Antibody substitutions against a HicA family toxin

The surface this antibody Fv covers on its target, a HicA family addiction module toxin from Cyanobacteriota, is mostly helical, with hydrophobic side chains set among polar and charged ones. Every structure and outcome here is computed, and none comes from a binding experiment.

Target: MPKKVRELKSILKQAGFTHKPAKGSHSKWKHPKLSTSIIIAGKDGDDAKSYLEKEVNEALEELNKIEQEEREEQEKKQE

Starting design: VH: QVQLVQSGAEVKKPGASVKVSCKASGYTFTSYLIHWVRQAPGQGLEWMGYIQPGDGDTKYHQNFKDRVTMTRDTSISTAYMELSRLRSDDTAVYYCARPDDGVPGLGSGAYWGQGTTVTVSS VL: DIVMSQSPSSLSASVGDRVTITCKSSQSLDFKGISGFLLAWYQQKPGKSPKLLIYWASNRASGVPDRFSGSGSGTDFTLTISSLQPEDFATYYCQQSLDTITFGQGTKLEIK

Computed backbone of the complex, before any changes:
């Protein structure tokens, strides 16, 4: 089953994204380590569209990769 | 290096309030949630809520929403959790924690504070 | 809240045993092509903060020995220790992170 819009917002917030209001009922979600943003439209109770779920998933995978690279760099400096 | 350092142990009487601090360093404080989790002696982990330090937005677990207030001071990178109307069953270790990037929920052990013991006794 | 039911509540086992702990959620914890995306496992030793073992139901966190594995999807998840070591004596928690955060009640693993 698709996630609700509210649930995607919670996932992003928990992963370190912040948001600002955009035009209409939209919100723009950014993370300081990512250059791209995610636009979320719709009411919190709506089912999320498949493309939005994909965008959120890809952003989280990219963040995870960045986090792993930063940990590896810090471990090298501590040696 | 990410570090969360909490305030020291507290002993309180029933009916009082306690305010625990969590000072963050090694990252951009306003970019990540701070979660608060507690653990009573011999019991499991209990999520209390979180604060988004950038705008002060909070989310509280239903069991605490009437008694908990989470705040922050961004000028000193410090989050606070205040629990009021204390009862003996609020005796616990209270932790602050930050998420890992890209992993929803709480972070690894290094992203947890050391814990603050609060003892509520008459 | 999503209810997390963990089983068993406690378990005694010997060094070298295979140990299995289960966790069931009241809602799916999958997310777009990633089974168990919202499901994590933590280990906690007495007097210590919890340590992340498994995220996304099956991904080992950095530094976690490969005897720890996670599996499952949807609402049913399993943590397995393939050959129990003395240092694995601890309490284990599953955690969901969909909207709020909920932990399972914990499984205390004791060495016989």
């Amino acid at each position: 089953m698709p996630k609700k819009v509210r649930e995607l917002k919670s996932i992003l917030k928990q992963a370190g994204f912040t948001h600002k209001p955009a035009k209409g009922s939209h919100s723009k979600w950014k993370h300081p380590k990512l250059s791209t943003s995610i636009i979320i439209a719709g009411k919190d109770g709506d089912d999320a569209k498949s493309y939005l779920e994909k965008e959120v998933n890809e952003a989280l995978e990219e963040l995870n990769k960045i986090e792993q690279e930063e940990r590896e760099e810090q471990e090298k400096k501590q040696e | 290096q990410v570090q969360l350092v909490q305030s020291g142990a507290e002993v309180k009487k029933p009916g009082a309030s306690v305010k625990v601090s969590c000072k963050a360093s090694g990252y951009t404080f306003t970019s990540y949630l701070i979660h608060w989790v507690r653990q009573a002696p011999g019991q499991g982990l209990e999520w209390m809520g979180y604060i988004q330090p950038g705008d002060g937005d909070t989310k509280y677990h239903q069991n605490f929403k009437d008694r908990v207030t989470m705040t922050r001071d961004t000028s000193i990178s410090t989050a606070y959790m205040e629990l009021s109307r204390l009862r003996s069953d609020d005796t616990a270790v209270y932790y602050c924690a930050r998420p890992d990037d890209g992993v929803p929920g709480l972070g690894s052990g290094a992203y947890w504070g050391q814990g603050t013991t609060v003892t509520v006794s008459s | 809240d999503i209810v997390m039911s963990q089983s068993p509540s406690s378990l005694s086992a010997s060094v070298g045993d295979r140990v299995t702990i289960t966790c069931k959620s009241s809602q799916s914890l999958d997310f777009k092509g990633i089974s168990g995306f919202l499901l994590a496992w933590y280990q906690q030793k007495p007097g210590k903060s919890p340590k992340l073992l498994i995220y996304w139901a099956s991904n080992r966190a950095s530094g976690v020995p490969d005897r720890f594995s996670g599996s499952g999807s949807g609402t049913d998840f399993t943590l397995t220790i393939s050959s129990l070591q003395p240092e694995d004596f601890a309490t284990y928690y599953c955690q969901q992170s969909l909207d709020t955060i909920t932990f399972g009640q914990g499984t205390k693993l004791e060495i016989k």

Binder residues carry H: for the heavy chain or L: for the light, numbered sequentially along each chain; target residues have no prefix. At the start, CDR-H2 meets Lys13, CDR-H3 reaches Lys33 and Arg71, and the light chain covers Ile11 and Leu60. Each variant is made from the incumbent, the best design so far.

Q: Hypothetically, would phenylalanine in place of H:Asp100, arginine in place of H:Pro104 and threonine in place of L:Ile101 make binding worse or better?

A: Better, by prediction, and this variant becomes the incumbent. The pose shifts, and in CDR-H3, H:Arg104 hydrogen-bonds to Asn64 and Gln68, whereas proline only grazed Ile11 and Gln14. H:Phe100 removes a negative charge near Glu67 and gives up the Arg71 salt bridge, which H:Asp101 takes over as it leaves Lys33. H:Val103 gains packing against Leu63 and Asn64, while the CDR-L3 threonine loses isoleucine's faint touch on Gln14. This comparison alone cannot divide the credit.

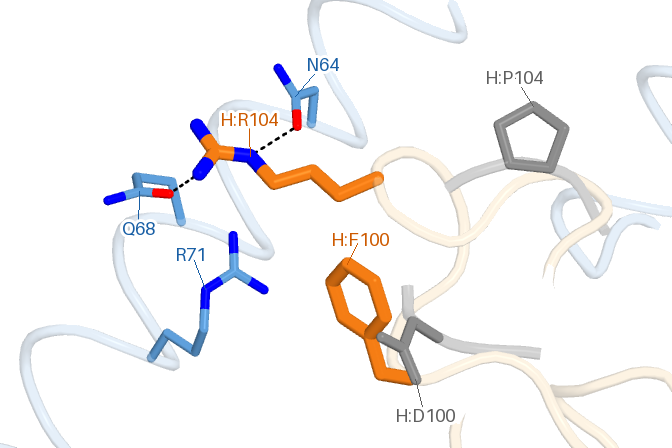
Arginine in place of H:Pro104 and phenylalanine in place of H:Asp100, with the old binder laid onto the new pose, old side chains gray, new ones orange, and target Asn64, Gln68 and Arg71 blue. Only one of the repeated predictions is pictured each time, with dashes for its possible hydrogen bonds; the discussion ignores those that don't recur across predictions.

Q: Would threonine in place of H:Gly107 leave the design binding any differently from the incumbent?

A: No, predicted binding is essentially unchanged, and glycine stays. This CDR-H3 glycine only brushes Gln14, and threonine finds no lasting contact, so little seems to be lost or gained.

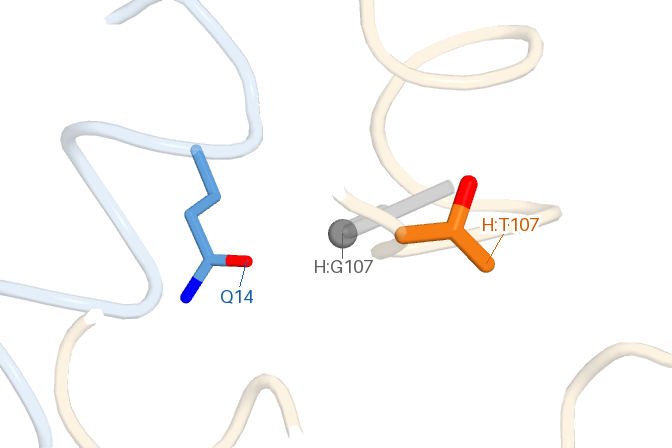
Threonine in place of H:Gly107, with target Gln14.

Q: Rank glutamate in place of H:Val103 against the incumbent: which binds more strongly?

A: The incumbent is predicted to, and it remains. The CDR-H3 valine nestles against Leu60, Leu63 and Asn64, with a backbone hydrogen bond to Glu67. Glutamate keeps only a marginal contact with Glu67. A carboxylate probably suits neither the leucine patch nor its acidic neighbor.

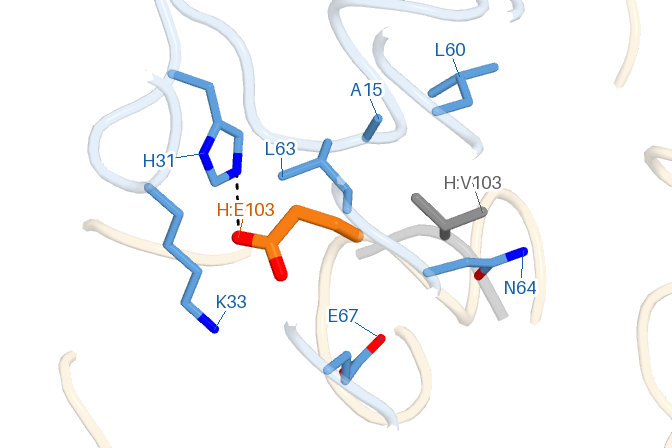
Glutamate in place of H:Val103, with target Leu60, Leu63, Asn64 and Glu67.

Q: Hypothetically, would serine in place of L:Lys32 make binding worse or better?

A: Neither, as modelled, so lysine is retained. Serine turns a glancing CDR-L1 contact with Asn57 into a hydrogen bond. That bond may do little more than replace one with water.

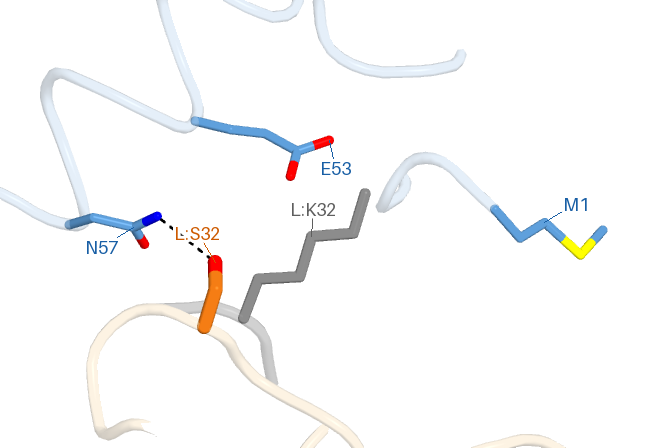
Serine in place of L:Lys32, with target Met1, Glu53 and Asn57.

Q: Would aspartate in place of L:Ser97 change how the design binds?

A: Yes, it is expected to bind more weakly, and serine stays. The backbone hydrogen bond between this CDR-L3 position and Gln14 dwindles to a slight touch, which may contribute to the loss.

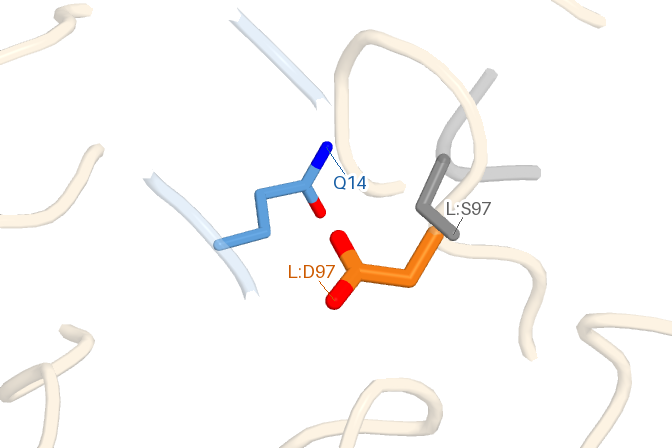
Aspartate in place of L:Ser97, with target Gln14.

Q: Rank proline in place of H:Arg104 against the incumbent: which binds more strongly?

A: The incumbent, by computation, so arginine is kept. The restored proline rests against Leu60 but cannot supply arginine's hydrogen bonds to Asn64 and Gln68. H:Asp101 also loses its Arg71 salt bridge, and H:Val103 its packing on Leu63 and Asn64. This reversal isolates arginine as a contributor to the earlier gain, perhaps through how it positions the loop.

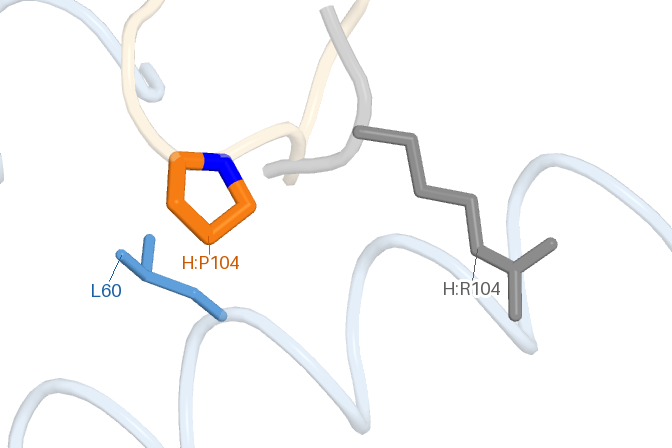
Proline in place of H:Arg104, with target Leu60 and the old binder laid onto the new pose.

Q: Hypothetically, would glutamine in place of H:Tyr50, aspartate in place of H:Gln52 and leucine in place of H:Asp101 make binding worse or better?

A: Far worse, by prediction, and all are discarded. In the incumbent, H:Tyr50 lies against Lys13, H:Gln52 hydrogen-bonds to the Gly16 backbone, and H:Asp101 pairs with Arg71. The variant cannot be placed reliably on the target, so its contacts are unknown, and no single substitution can be blamed.

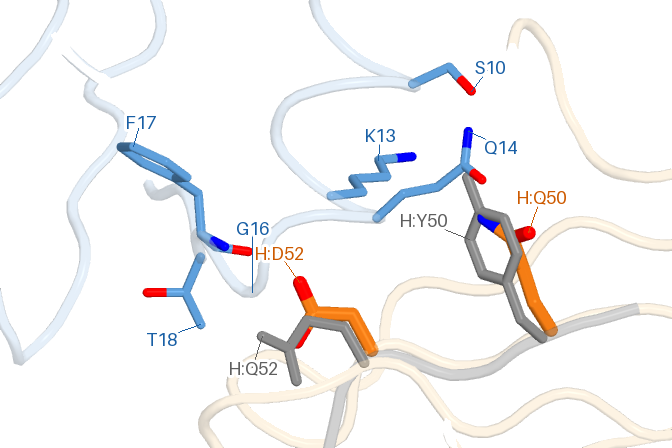
Aspartate in place of H:Gln52 and glutamine in place of H:Tyr50, laid onto the earlier design's pose, with target Lys13, Gln14 and Gly16.

Q: Would arginine in place of H:Asp101 leave the design binding any differently from the incumbent?

A: Yes, more weakly in the model, so aspartate remains. Although close to the like-charged Glu67, this CDR-H3 aspartate forms a salt bridge with Arg71. Arginine forfeits that pairing and brings a positive charge near Lys33, and both effects plausibly count against it.

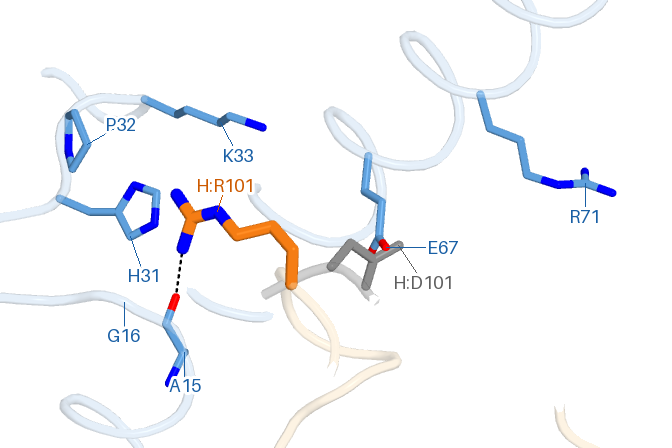
Arginine in place of H:Asp101, with target Lys33, Glu67 and Arg71.

Q: Rank arginine in place of L:Ser97 against the incumbent: which binds more strongly?

A: The incumbent has the stronger predicted binding and stands. Arginine preserves the backbone hydrogen bond to Gln14 and also bonds to it through its side chain, so the contacts do not explain the decline.

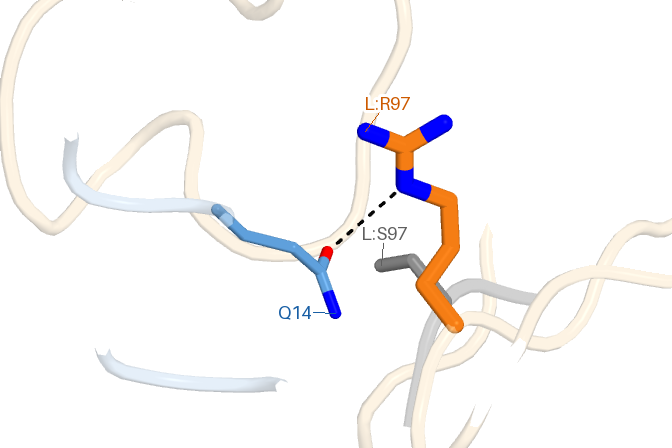
Arginine in place of L:Ser97, with target Gln14.

Q: Hypothetically, would asparagine in place of H:Gln52 make binding worse or better?

A: Better, as computed, and asparagine is carried forward. The shorter CDR-H2 amide keeps the hydrogen bond to the Gly16 backbone and also reaches the backbone of Phe17. Elsewhere, H:Leu33 meets Gly16, H:Asp57 meets His19, and L:Leu98 gains a backbone hydrogen bond to Gln14. Removing a methylene may let the loop settle closer.

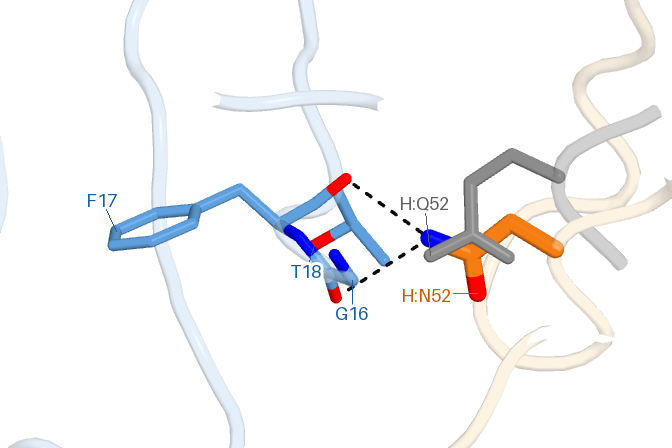
Asparagine in place of H:Gln52, with target Gly16, Phe17 and Thr18.

Q: Would glycine in place of H:Arg104 change how the design binds?

A: Yes, predicted binding is weaker, and arginine stays. In this incumbent it packs against Asn64 and hydrogen-bonds to it, while glycine makes no persistent contact. Together with the proline result, this suggests that a long polar side chain is worth having despite the like charge of Arg71.

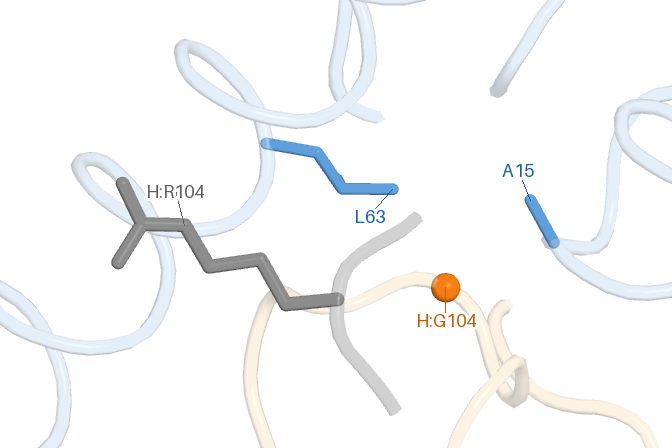
Glycine in place of H:Arg104, with target Ala15 and Leu63 and the old binder laid onto the new pose.

Q: Rank phenylalanine in place of H:Gly54 against the incumbent: which binds more strongly?

A: The variant appears stronger in the prediction and becomes the incumbent. Glycine hardly reaches Thr18, whereas the ring lies against both Thr18 and Pro32, probably burying more nonpolar surface under CDR-H2. H:Tyr50 and H:Thr58 gain contacts with Lys13, and H:Leu106 with Ile11. Some contacts disappear, including the bond from H:Asn52 to Phe17 and the packing of H:Leu33 on Gly16.

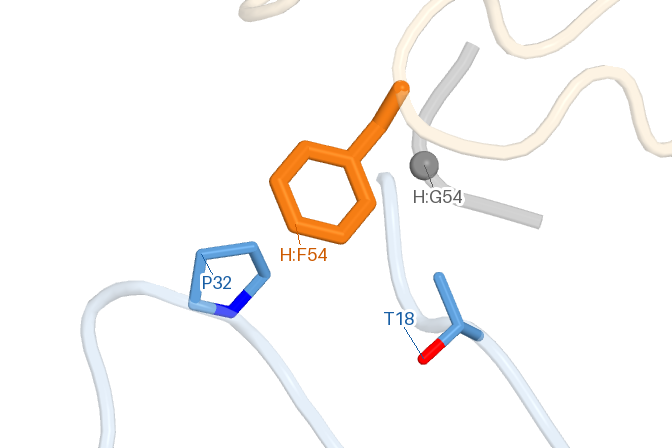
Phenylalanine in place of H:Gly54, with target Thr18 and Pro32.

Q: Hypothetically, would histidine in place of H:Asp101 make binding worse or better?

A: Worse, as modelled, so aspartate is retained. Histidine still leans on Arg71 but forms no salt bridge, and hydrogen bonds to Gly16, His19 and Glu67 vanish elsewhere. As with arginine here, the missing negative charge is a likely cause.

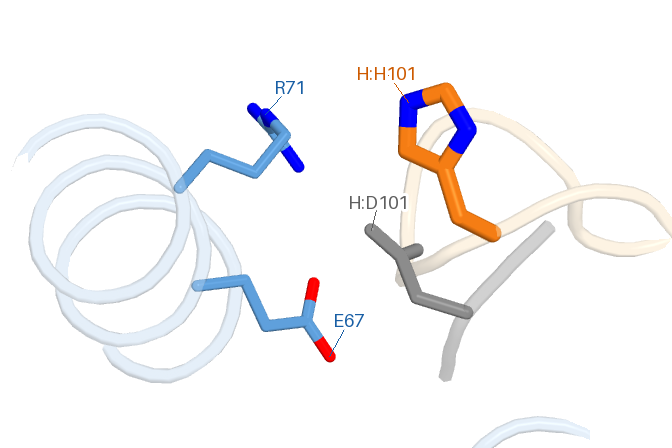
Histidine in place of H:Asp101, with target Glu67 and Arg71.

Q: Would glutamine in place of H:Asn52, glycine in place of H:Arg104 and alanine in place of L:Ser97 leave the design binding any differently?

A: Yes, far more weakly by prediction, and none is adopted. Glutamine still bonds to Gly16, and alanine keeps the backbone bond to Gln14. Glycine loses the packing that arginine now makes against Arg71, and H:Asp57 loses its bond to His19. Glutamine and glycine each fared worse in single comparisons, so their costs may add; alanine's share is unknown.

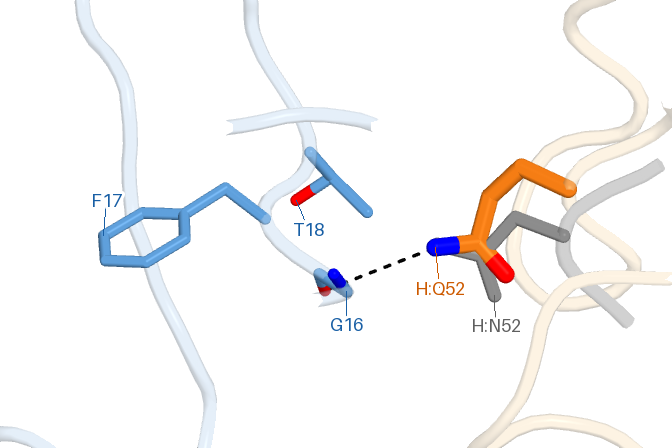
Glutamine in place of H:Asn52, with target Gly16, Phe17 and Thr18.

Q: Rank a variant with glutamate in place of H:Asp57, serine in place of H:Asp101 and valine in place of L:Leu98 against the incumbent: which binds more strongly?

A: The incumbent, by a wide predicted margin, and it stays. H:Glu57 keeps the His19 hydrogen bond but loses the Lys13 salt bridge, while H:Ser101 loses the bridge to Arg71. H:Tyr50 and H:Thr58 also let go of Lys13. L:Val98 packs against Glu7 and makes a backbone bond to Ser10, both of which leucine only skimmed. The lost charge pairs may dominate, though the substitutions are not separated here.

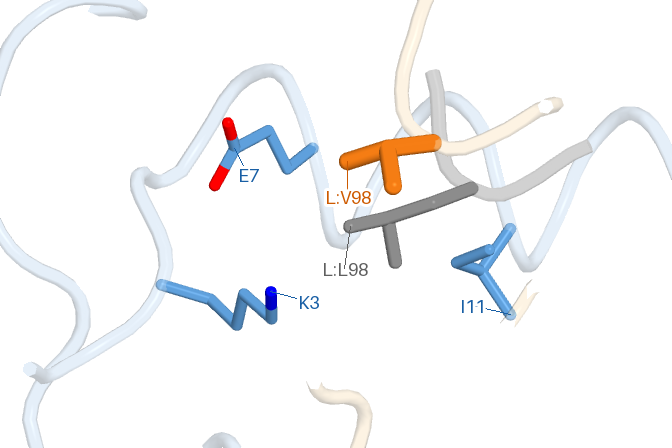
Valine in place of L:Leu98, with target Lys3, Glu7 and Ile11.

The best design overall is the variant that introduces H:Phe54, and it is predicted to bind far better than the start. It also carries H:Asn52, H:Phe100, H:Arg104 and L:Thr101.

Final design: VH: QVQLVQSGAEVKKPGASVKVSCKASGYTFTSYLIHWVRQAPGQGLEWMGYINPFDGDTKYHQNFKDRVTMTRDTSISTAYMELSRLRSDDTAVYYCARPFDGVRGLGSGAYWGQGTTVTVSS VL: DIVMSQSPSSLSASVGDRVTITCKSSQSLDFKGISGFLLAWYQQKPGKSPKLLIYWASNRASGVPDRFSGSGSGTDFTLTISSLQPEDFATYYCQQSLDTTTFGQGTKLEIK

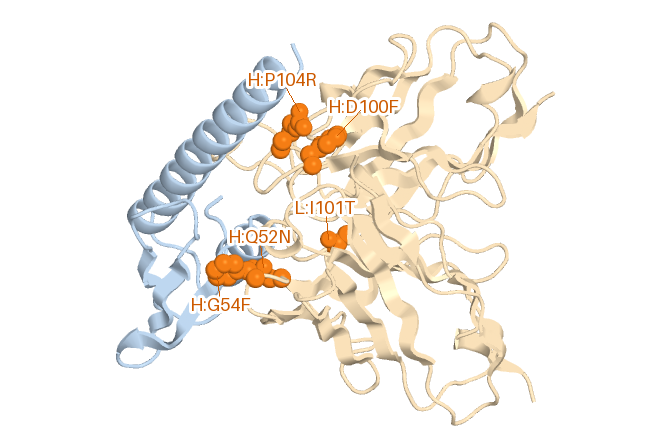
The whole final complex, with the target pale blue, the binder pale orange and side chains that differ from the start as orange spheres.

Along the target helix from Leu60 to Arg71, the predictions favor a CDR-H3 with a negative charge at H:101 for Arg71, a compact hydrophobic residue at H:103 for Leu60 and Leu63, and arginine at H:104. In CDR-H2 they favor a short amide at H:52 for the Gly16 backbone and an aromatic ring at H:54 for Thr18 and Pro32. H:Tyr50 and H:Asp57 hold Lys13 and seem worth keeping, although they are changed only in combinations; the separate value of H:Phe100 and L:Thr101 is likewise unknown.

In the light chain, hydrophobic L:Phe31 and L:Leu38 cover Ile11, and serine at L:97, beside Gln14, is favored over aspartate or arginine. The predictions argue against removing the acid at H:101, placing one at H:103, or using glycine or proline at H:104. They also caution against relying on an added hydrogen bond alone, since those at L:32 and L:97 bring no computed gain.